The target is a bacterial DUF5615 domain-containing protein.

Target sequence: MKLLLDTCVWGGTRTPLVAAGYDVVWAGDWEADPGDEQILAMAYSESRILVTLDKDFGELAIVRGFPHCGIVRLVNLSSRQQASICLAVLKRYGEELQAGAIVTTELNRVRIRPAEEEPFN

Starting nanobody (VHH), numbered sequentially along the chain: QVQLVESGGGLVQAGGSLRLSCAASGSISSSYNMGWYRQAPGKQRDFLAVIATSGSALYADSVKGRFTISRDNAKNTAYLQMNSLKVEDTAVYYCAAIRVRYGRPSYWGQGTQVTVSS

The two are predicted to dock like this:
Amino acid sequence: MKLLLDTCVWGGTRTPLVAAGYDVVWAGDWEADPGDEQILAMAYSESRILVTLDKDFGELAIVRGFPHCGIVRLVNLSSRQQASICLAVLKRYGEELQAGAIVTTELNRVRIRPAEEEPFN
Amino acid sequence: QVQLVESGGGLVQAGGSLRLSCAASGSISSSYNMGWYRQAPGKQRDFLAVIATSGSALYADSVKGRFTISRDNAKNTAYLQMNSLKVEDTAVYYCAAIRVRYGRPSYWGQGTQVTVSS
């Protein structure tokens, strides 16, 4: 499973994710922040689940309908909580995420928007 | 159902320009974002650009600055203007209709060949 961690995700989150066998790219390693639209495009182009703190990816994916390969949004979590909660979400919802689901998680709450398909006739 | 037909492909010299068109048979103006993709032989299909119903556009890094996506909702048509073409842009180019709120292509065109010669 391939991941892209947004610039604002704590860089230490990468270590336990790599140890769990994920292919991880962190946008914080880049010379400049290319902005949310470019990050979403890069994640989609490389078939990466996007991990972010930022609600603006929800706007891009849900309201504007831009393509993606799954999004995990971490809400109101400390740096160390980002790592542990992200691991738990990927372990439990990895298949849904790879199908294009959006998972928003707080310390005590998980919300899932499943991937949608064309309605039946 | 939506049927998509690409046109405007062909042979062009490196450094040249080409404009692709994607005509839709169904109503797409408020229901679908329109995307362009390409696939070179032996490679995976690559995302290039998508344009929202509002006119807002998003580009893959490999083509940003050289390619411009646009749409004409009155004509049910999307366009890809390709400038500064390179040999590595040689591929079959596909139009896609991406249902708003789904974020995944729902319909694909048959593709149009673009060949860039040196």

All structures and effects on binding are computational predictions, and none has been measured experimentally.

## Mutant 1

Together, p.Val100Pro and p.Gly103Pro in CDR3 are expected to enhance affinity. Binder Gly103 only brushes target Pro67 and His68, whereas its proline replacement rests against target Gly100 and Ala115. Binder position 100 trades a faint contact with target Val63 for one with Gly65. Nearby, binder Arg101 gains contact with target Ile62, and binder Arg104 loses a hydrogen bond to the backbone of target Gln98.

Proline restricts backbone motion, so the pair may hold the loop in a useful shape, though their contributions can't be separated. This mutant becomes the parent.

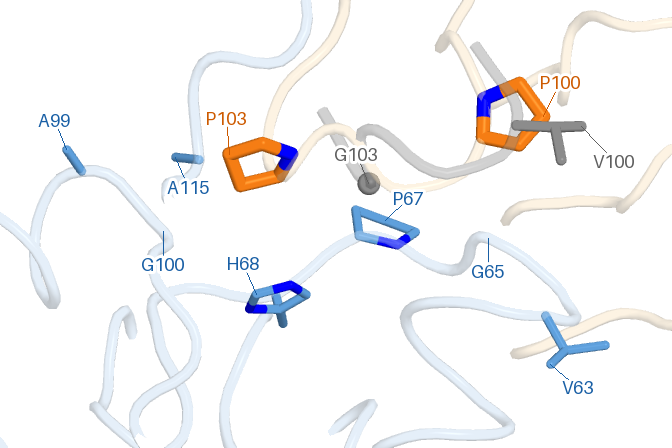
Mutations p.Val100Pro and p.Gly103Pro near target Gly65, His68, Gly100 and Ala115, with old side chains in gray, new ones in orange and target residues in blue. In every panel, a dashed line is a polar contact in that particular model; the text counts only contacts that most of the models share.

## Mutant 2

When p.Leu58Val in CDR2 joins p.Arg101Lys and p.Pro103Gly in CDR3, a large drop in affinity is expected. In the parent, Leu58 lies against target Glu37 and Phe66, Arg101 against target Ile62, and Pro103 against target Gly100 and Ala115. The mutant can't be placed reliably on the target. Smaller side chains and a looser loop could both contribute, and the parent stays.

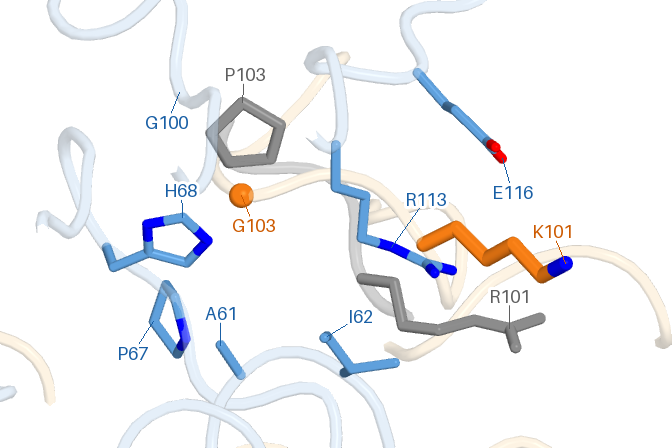
Mutations p.Arg101Lys and p.Pro103Gly beside target Ile62, His68, Gly100 and Arg113.

## Mutant 3

On its own, p.Arg101Pro is expected to enhance affinity. The binder's arginine touches target Ile62 but also brings a positive charge close to target Arg113. Proline keeps the Ile62 contact without that charge, and neighboring binder Pro100 settles against target Gly65. Less repulsion and a stiffer CDR3 are both plausible reasons for the gain. This is the new parent.

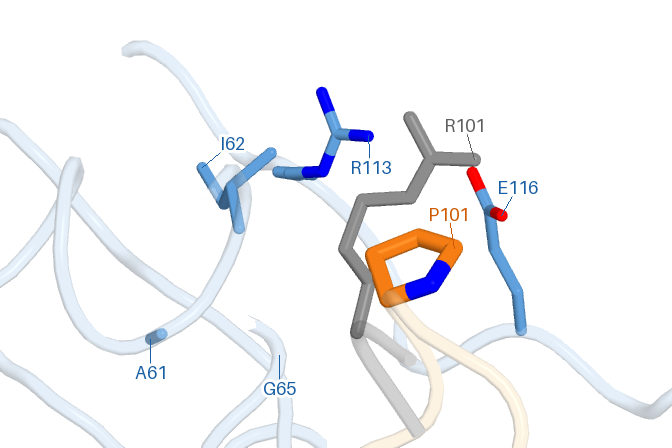
Mutation p.Arg101Pro with target Ile62, Gly65 and Arg113.

## Mutant 4

With p.Tyr107Lys, at the end of CDR3, expected affinity is essentially unchanged. The tyrosine only grazes target Glu118, Phe120 and Asn121, and the lysine finds no lasting partner. A positive charge near a glutamate evidently doesn't guarantee a salt bridge. The parent is kept.

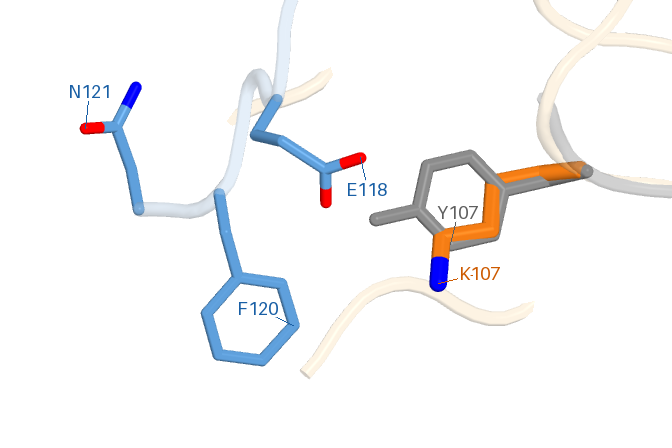
Mutation p.Tyr107Lys near target Glu118, Phe120 and Asn121.

## Mutant 5

Combining p.Ser56Ile, p.Pro101Gln and p.Pro103Met is expected to reduce affinity sharply. In the parent, CDR2's Ser56 hydrogen-bonds to target Arg64, and Pro101 touches target Ile62. Pro103 sits against target His68 and Gly100, with a backbone-to-backbone hydrogen bond to His68.

The mutant has no dependable binding geometry. Losing two prolines may relax CDR3, while isoleucine can't replace the serine's hydroxyl. None of these mutations is retained.

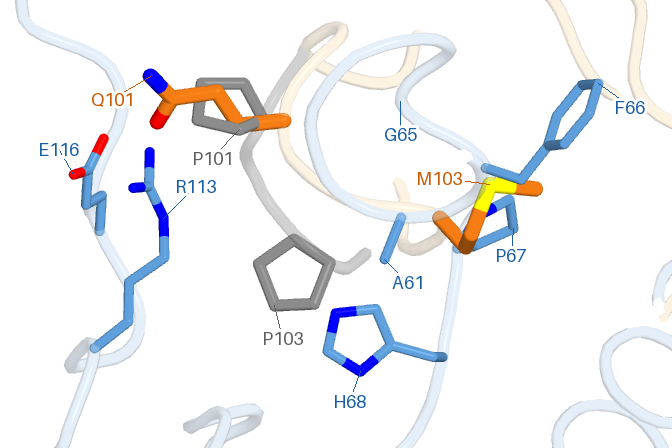
Mutations p.Pro101Gln and p.Pro103Met, overlaid on the parent's pose near target Phe66, His68 and Arg113.

## Mutant 6

The trio p.Leu58Val, p.Arg99Asn and p.Pro103Gly is expected to reduce affinity greatly. It alters three contact points: binder Leu58 against target Glu37, Ala41 and Phe66, binder Arg99 against target Glu118, and binder Pro103 against target His68 and Gly100. No trustworthy complex emerges, so the parent stands. Mutant 2 shares two of these mutations, which casts suspicion on them without singling either out.

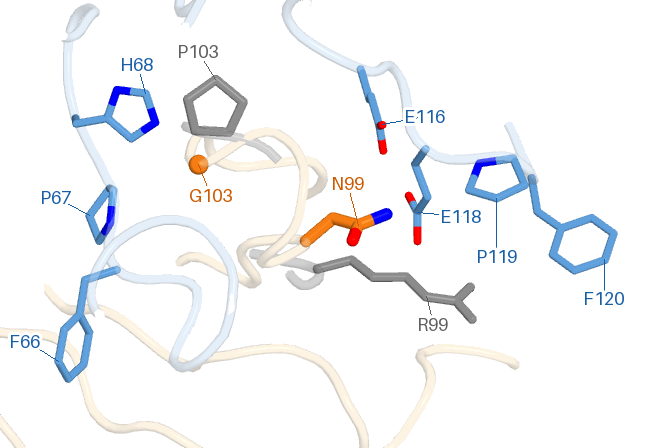
Mutations p.Arg99Asn and p.Pro103Gly, overlaid on the parent's pose near target His68 and Glu118.

## Mutant 7

Pairing p.Leu58Gly with p.Tyr107Lys leaves expected affinity about where it was. Binder Gly58 only skims the patch that leucine covered, and Lys107 again has no steady partner. Meanwhile the nanobody's framework gains contacts: Phe47 with target Ala41 and Ser45, and Asp61 with target Met42. Removing the leucine may let the framework approach this target helix, offsetting the lost packing. The parent carries on.

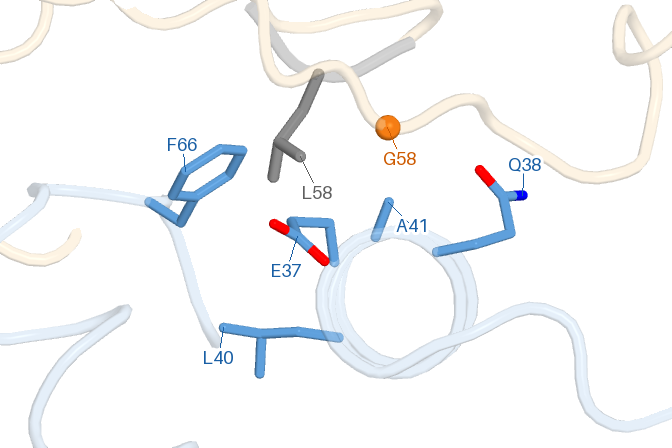
Mutation p.Leu58Gly facing target Glu37, Gln38, Ala41 and Phe66.

## Mutant 8

With p.Tyr32Gly in CDR1 and p.Leu58Glu in CDR2, affinity is expected to fall steeply. Binder Tyr32 lies against target Glu118 and hydrogen-bonds to it, which glycine has no side chain to do. Glutamate at 58 would put a negative charge beside target Glu37 and the nonpolar Ala41 and Phe66. Either could be the cause, but the mutant's placement is too uncertain to tell. Both are dropped.

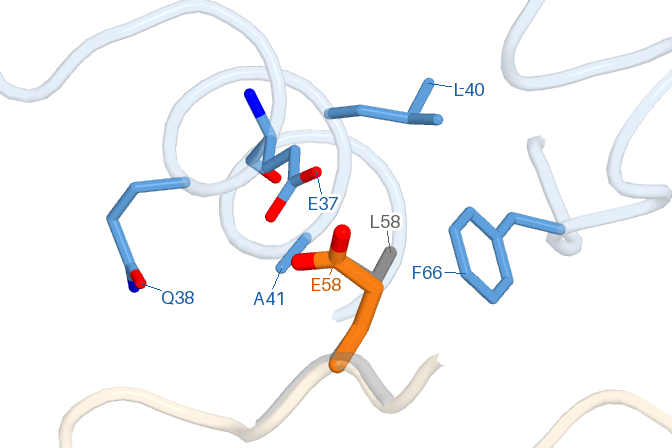
Mutation p.Leu58Glu, overlaid on the parent's pose beside target Glu37, Ala41 and Phe66.

## Mutant 9

Introducing p.Asn33Tyr, p.Tyr102Asn and p.Tyr107Asn is expected to reduce affinity substantially. In the parent, CDR1's Asn33 hydrogen-bonds to the backbone of target Arg64 and Gly65. Binder Tyr102 stretches along target Glu116 to Pro119 and hydrogen-bonds to the Glu117 backbone, while binder Tyr107 is peripheral.

Modeling yields no convincing arrangement for the mutant. A ring may be too bulky at 33, and asparagine too small to cover the same surface at 102. The parent remains.

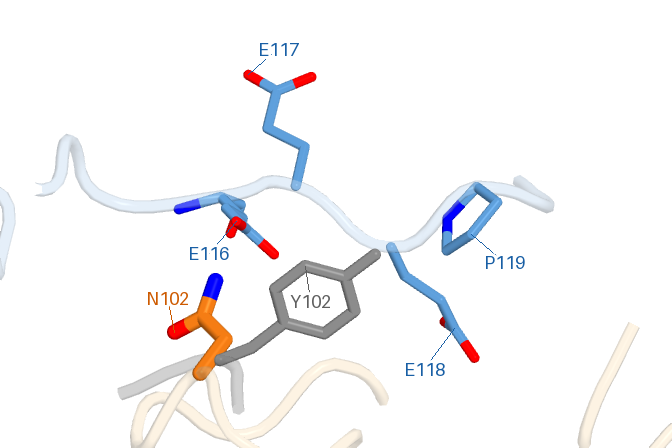
Mutation p.Tyr102Asn, overlaid on the parent's pose along target Glu116 to Pro119.

## Mutant 10

From p.Asn33Ala with p.Pro101Gly, little change in affinity is expected. Binder Ala33 gives up the asparagine's hydrogen bonds and just reaches target Gly65. Gly101 swaps proline's contact with target Ile62 for a backbone hydrogen bond to target His68. Binder Phe47, Ser56 and Leu58 gain contacts with target Ser45, Phe66 and Leu40, respectively. Gains and losses may cancel, and the parent is unchanged.

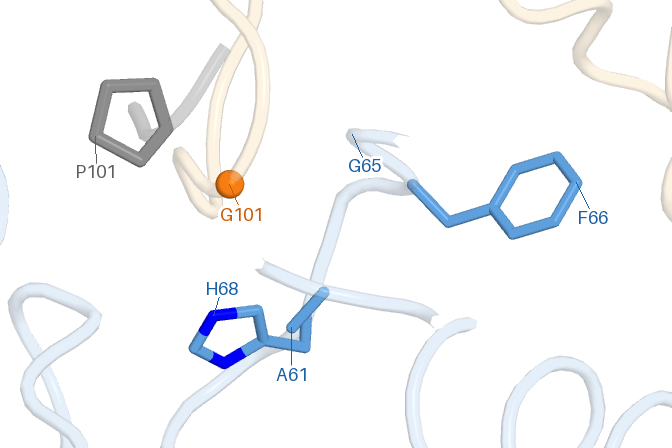
Mutation p.Pro101Gly near target Gly65, Phe66 and His68, with the parent overlaid on the mutant's pose.

## Mutant 11

The combination of p.Asn33Ala, p.Leu58Gly and p.Tyr107Lys is expected to enhance affinity greatly. Binder Ala33 now nestles against target Gly65, in place of the asparagine's hydrogen bonds. Gly58 makes only light contacts, and Lys107 no stable ones. Binder Phe47 gains target Ala41 and Ser45, while binder Ser56 loses its hydrogen bond to target Arg64 and meets target Glu37.

Only p.Asn33Ala separates this from mutant 7, so it makes the difference in this background, although it brought no net gain alongside p.Pro101Gly. Small residues at both 33 and 58 may let the nanobody seat more snugly. All three mutations pass into the new parent.

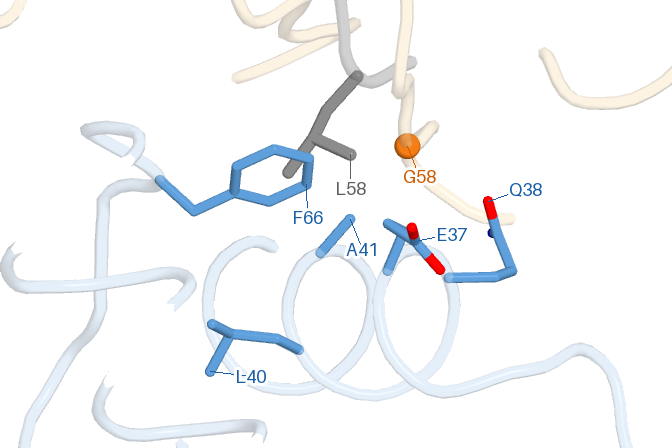
Mutation p.Leu58Gly with target Glu37, Gln38, Ala41 and Phe66.

## Mutant 12

The single mutation p.Pro100Asn is expected to reduce affinity markedly. In the parent, this CDR3 proline fits against target Val63 and Gly65, but with asparagine the binding mode becomes uncertain. A polar, more flexible residue probably suits neither the nonpolar contact nor the loop's shape. Pro100 stays.

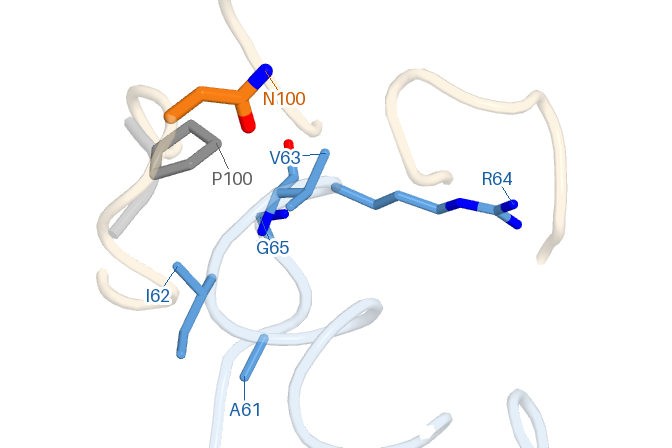
Mutation p.Pro100Asn, overlaid on the parent's pose near target Val63 and Gly65.

## Mutant 13

For p.Arg99Ile, the expectation is a large loss of affinity. The parent's Arg99 lies against target Glu118 and forms a salt bridge with it, whereas the shorter, uncharged isoleucine makes no sustained contact. Binder Ser56 also loses target Phe66, and binder Pro101 loses target Ile62. The arginine seems to help anchor the wider interface, and it is kept.

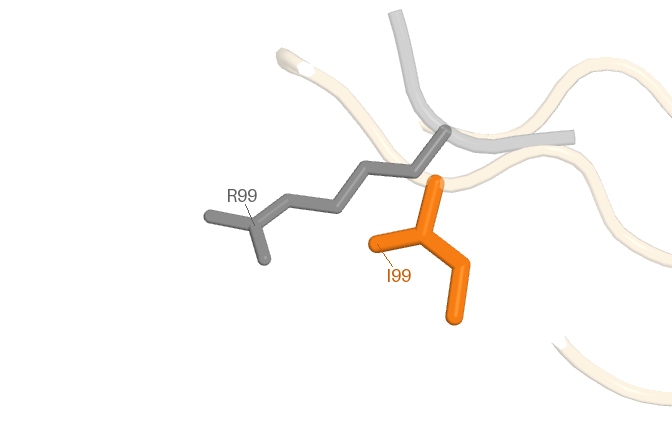
Mutation p.Arg99Ile, with the parent overlaid on the mutant's pose and no target residue close enough to draw.

## Mutant 14

In CDR2, p.Ala57Phe is expected to have little effect on affinity. Alanine and phenylalanine alike have only glancing contact with target Glu37 and Phe66. The added ring apparently finds no surface to bury, so the parent keeps its alanine.

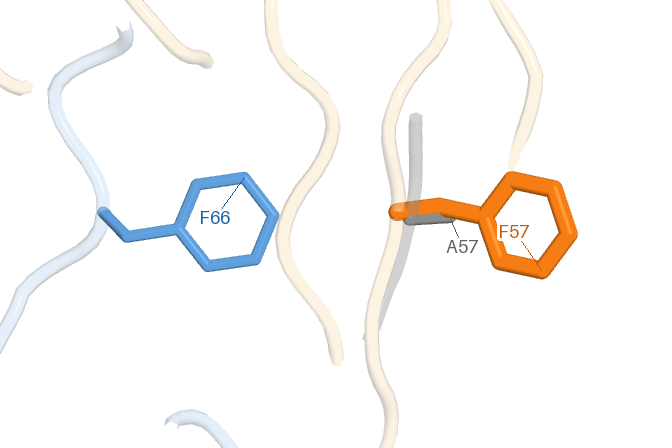
Mutation p.Ala57Phe near target Phe66.

## Mutant 15

Also in CDR2, p.Ala52Glu is expected to reduce affinity severely. Binder Ala52 lightly touches target Arg64 and Phe66. Glutamate could in principle pair with that arginine, yet the mutant has no well-defined position on the target. The parent's faint contacts don't explain so large a loss, though there may be no room for a bigger, charged group. Ala52 is retained.

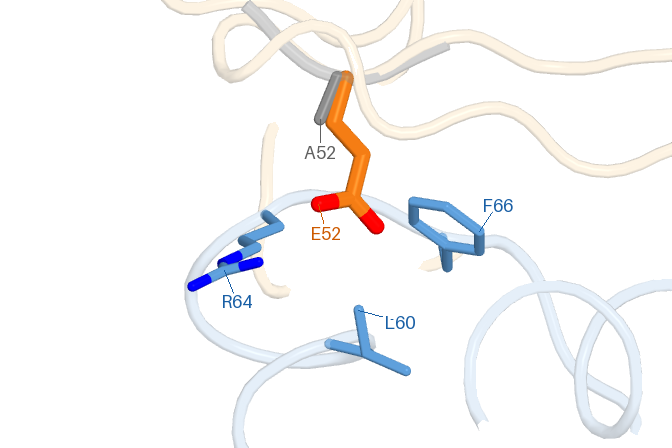
Mutation p.Ala52Glu, overlaid on the parent's pose near target Leu60, Arg64 and Phe66.

## Mutant 16

Taken together, p.Ser56Gly, p.Arg99Asn and p.Pro101Arg are expected to reduce affinity considerably. Binder Gly56 loses serine's hydrogen bond to target Glu37. Asn99 trades the salt bridge with target Glu118 for a hydrogen bond to the target's Glu116 backbone, and binder Arg101 meets target Glu116 instead of Ile62.

The whole nanobody shifts. Its Val2 and Tyr32 reach target Phe120, and Ala33 moves from target Gly65 to Pro67, while framework Tyr37 and Phe47 lose their packing with target Tyr44 and Ala41. The new contacts apparently can't make up for the old, and the parent holds.

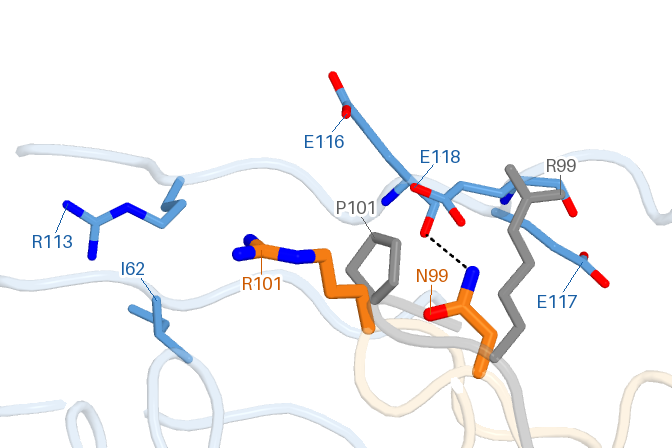
Mutations p.Arg99Asn and p.Pro101Arg near target Ile62, Arg113, Glu116 and Glu118, with the parent overlaid on the mutant's pose.

## What the target wants

Mutant 11 is the best design overall, with a confidently modeled interface and far higher expected affinity than the starting nanobody.

Final sequence: QVQLVESGGGLVQAGGSLRLSCAASGSISSSYAMGWYRQAPGKQRDFLAVIATSGSAGYADSVKGRFTISRDNAKNTAYLQMNSLKVEDTAVYYCAAIRPPYPRPSKWGQGTQVTVSS

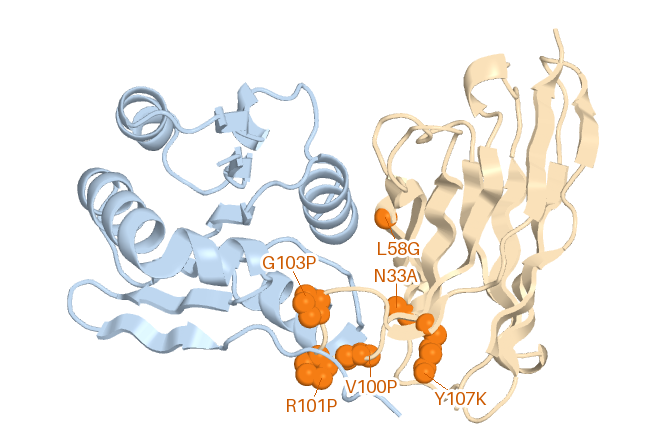
The final complex, with the target in pale blue, the binder in pale orange and side chains that differ from the start as orange spheres.

The predictions favor a proline-rich CDR3, with Pro100 against target Val63 and Gly65, Pro101 against target Ile62, and Pro103 against target His68 and Gly100. Around it, binder Arg99 supplies a long, positive side chain for target Glu118, and binder Tyr102 covers the target's acidic stretch from Glu116 to Glu118. Binder Arg104 hydrogen-bonds to the backbone of target Gln98 and Ala99.

Elsewhere on the binder they favor small residues, namely Ala33 paired with Gly58, and Ala52. Binder Val50 and Ser56 meet target Phe66, and the framework aromatics Tyr37 and Phe47 lie against the target helix around Tyr44. Binder positions 57 and 107 appear to matter little.

The models argue against removing the charge at binder position 99, replacing Pro100 with asparagine, putting arginine at 101 near target Arg113, or placing glutamate at 52. Losing Pro103 or Tyr102, adding bulk at 33 and putting an acid at 58 also look risky, though each was tried only alongside other mutations.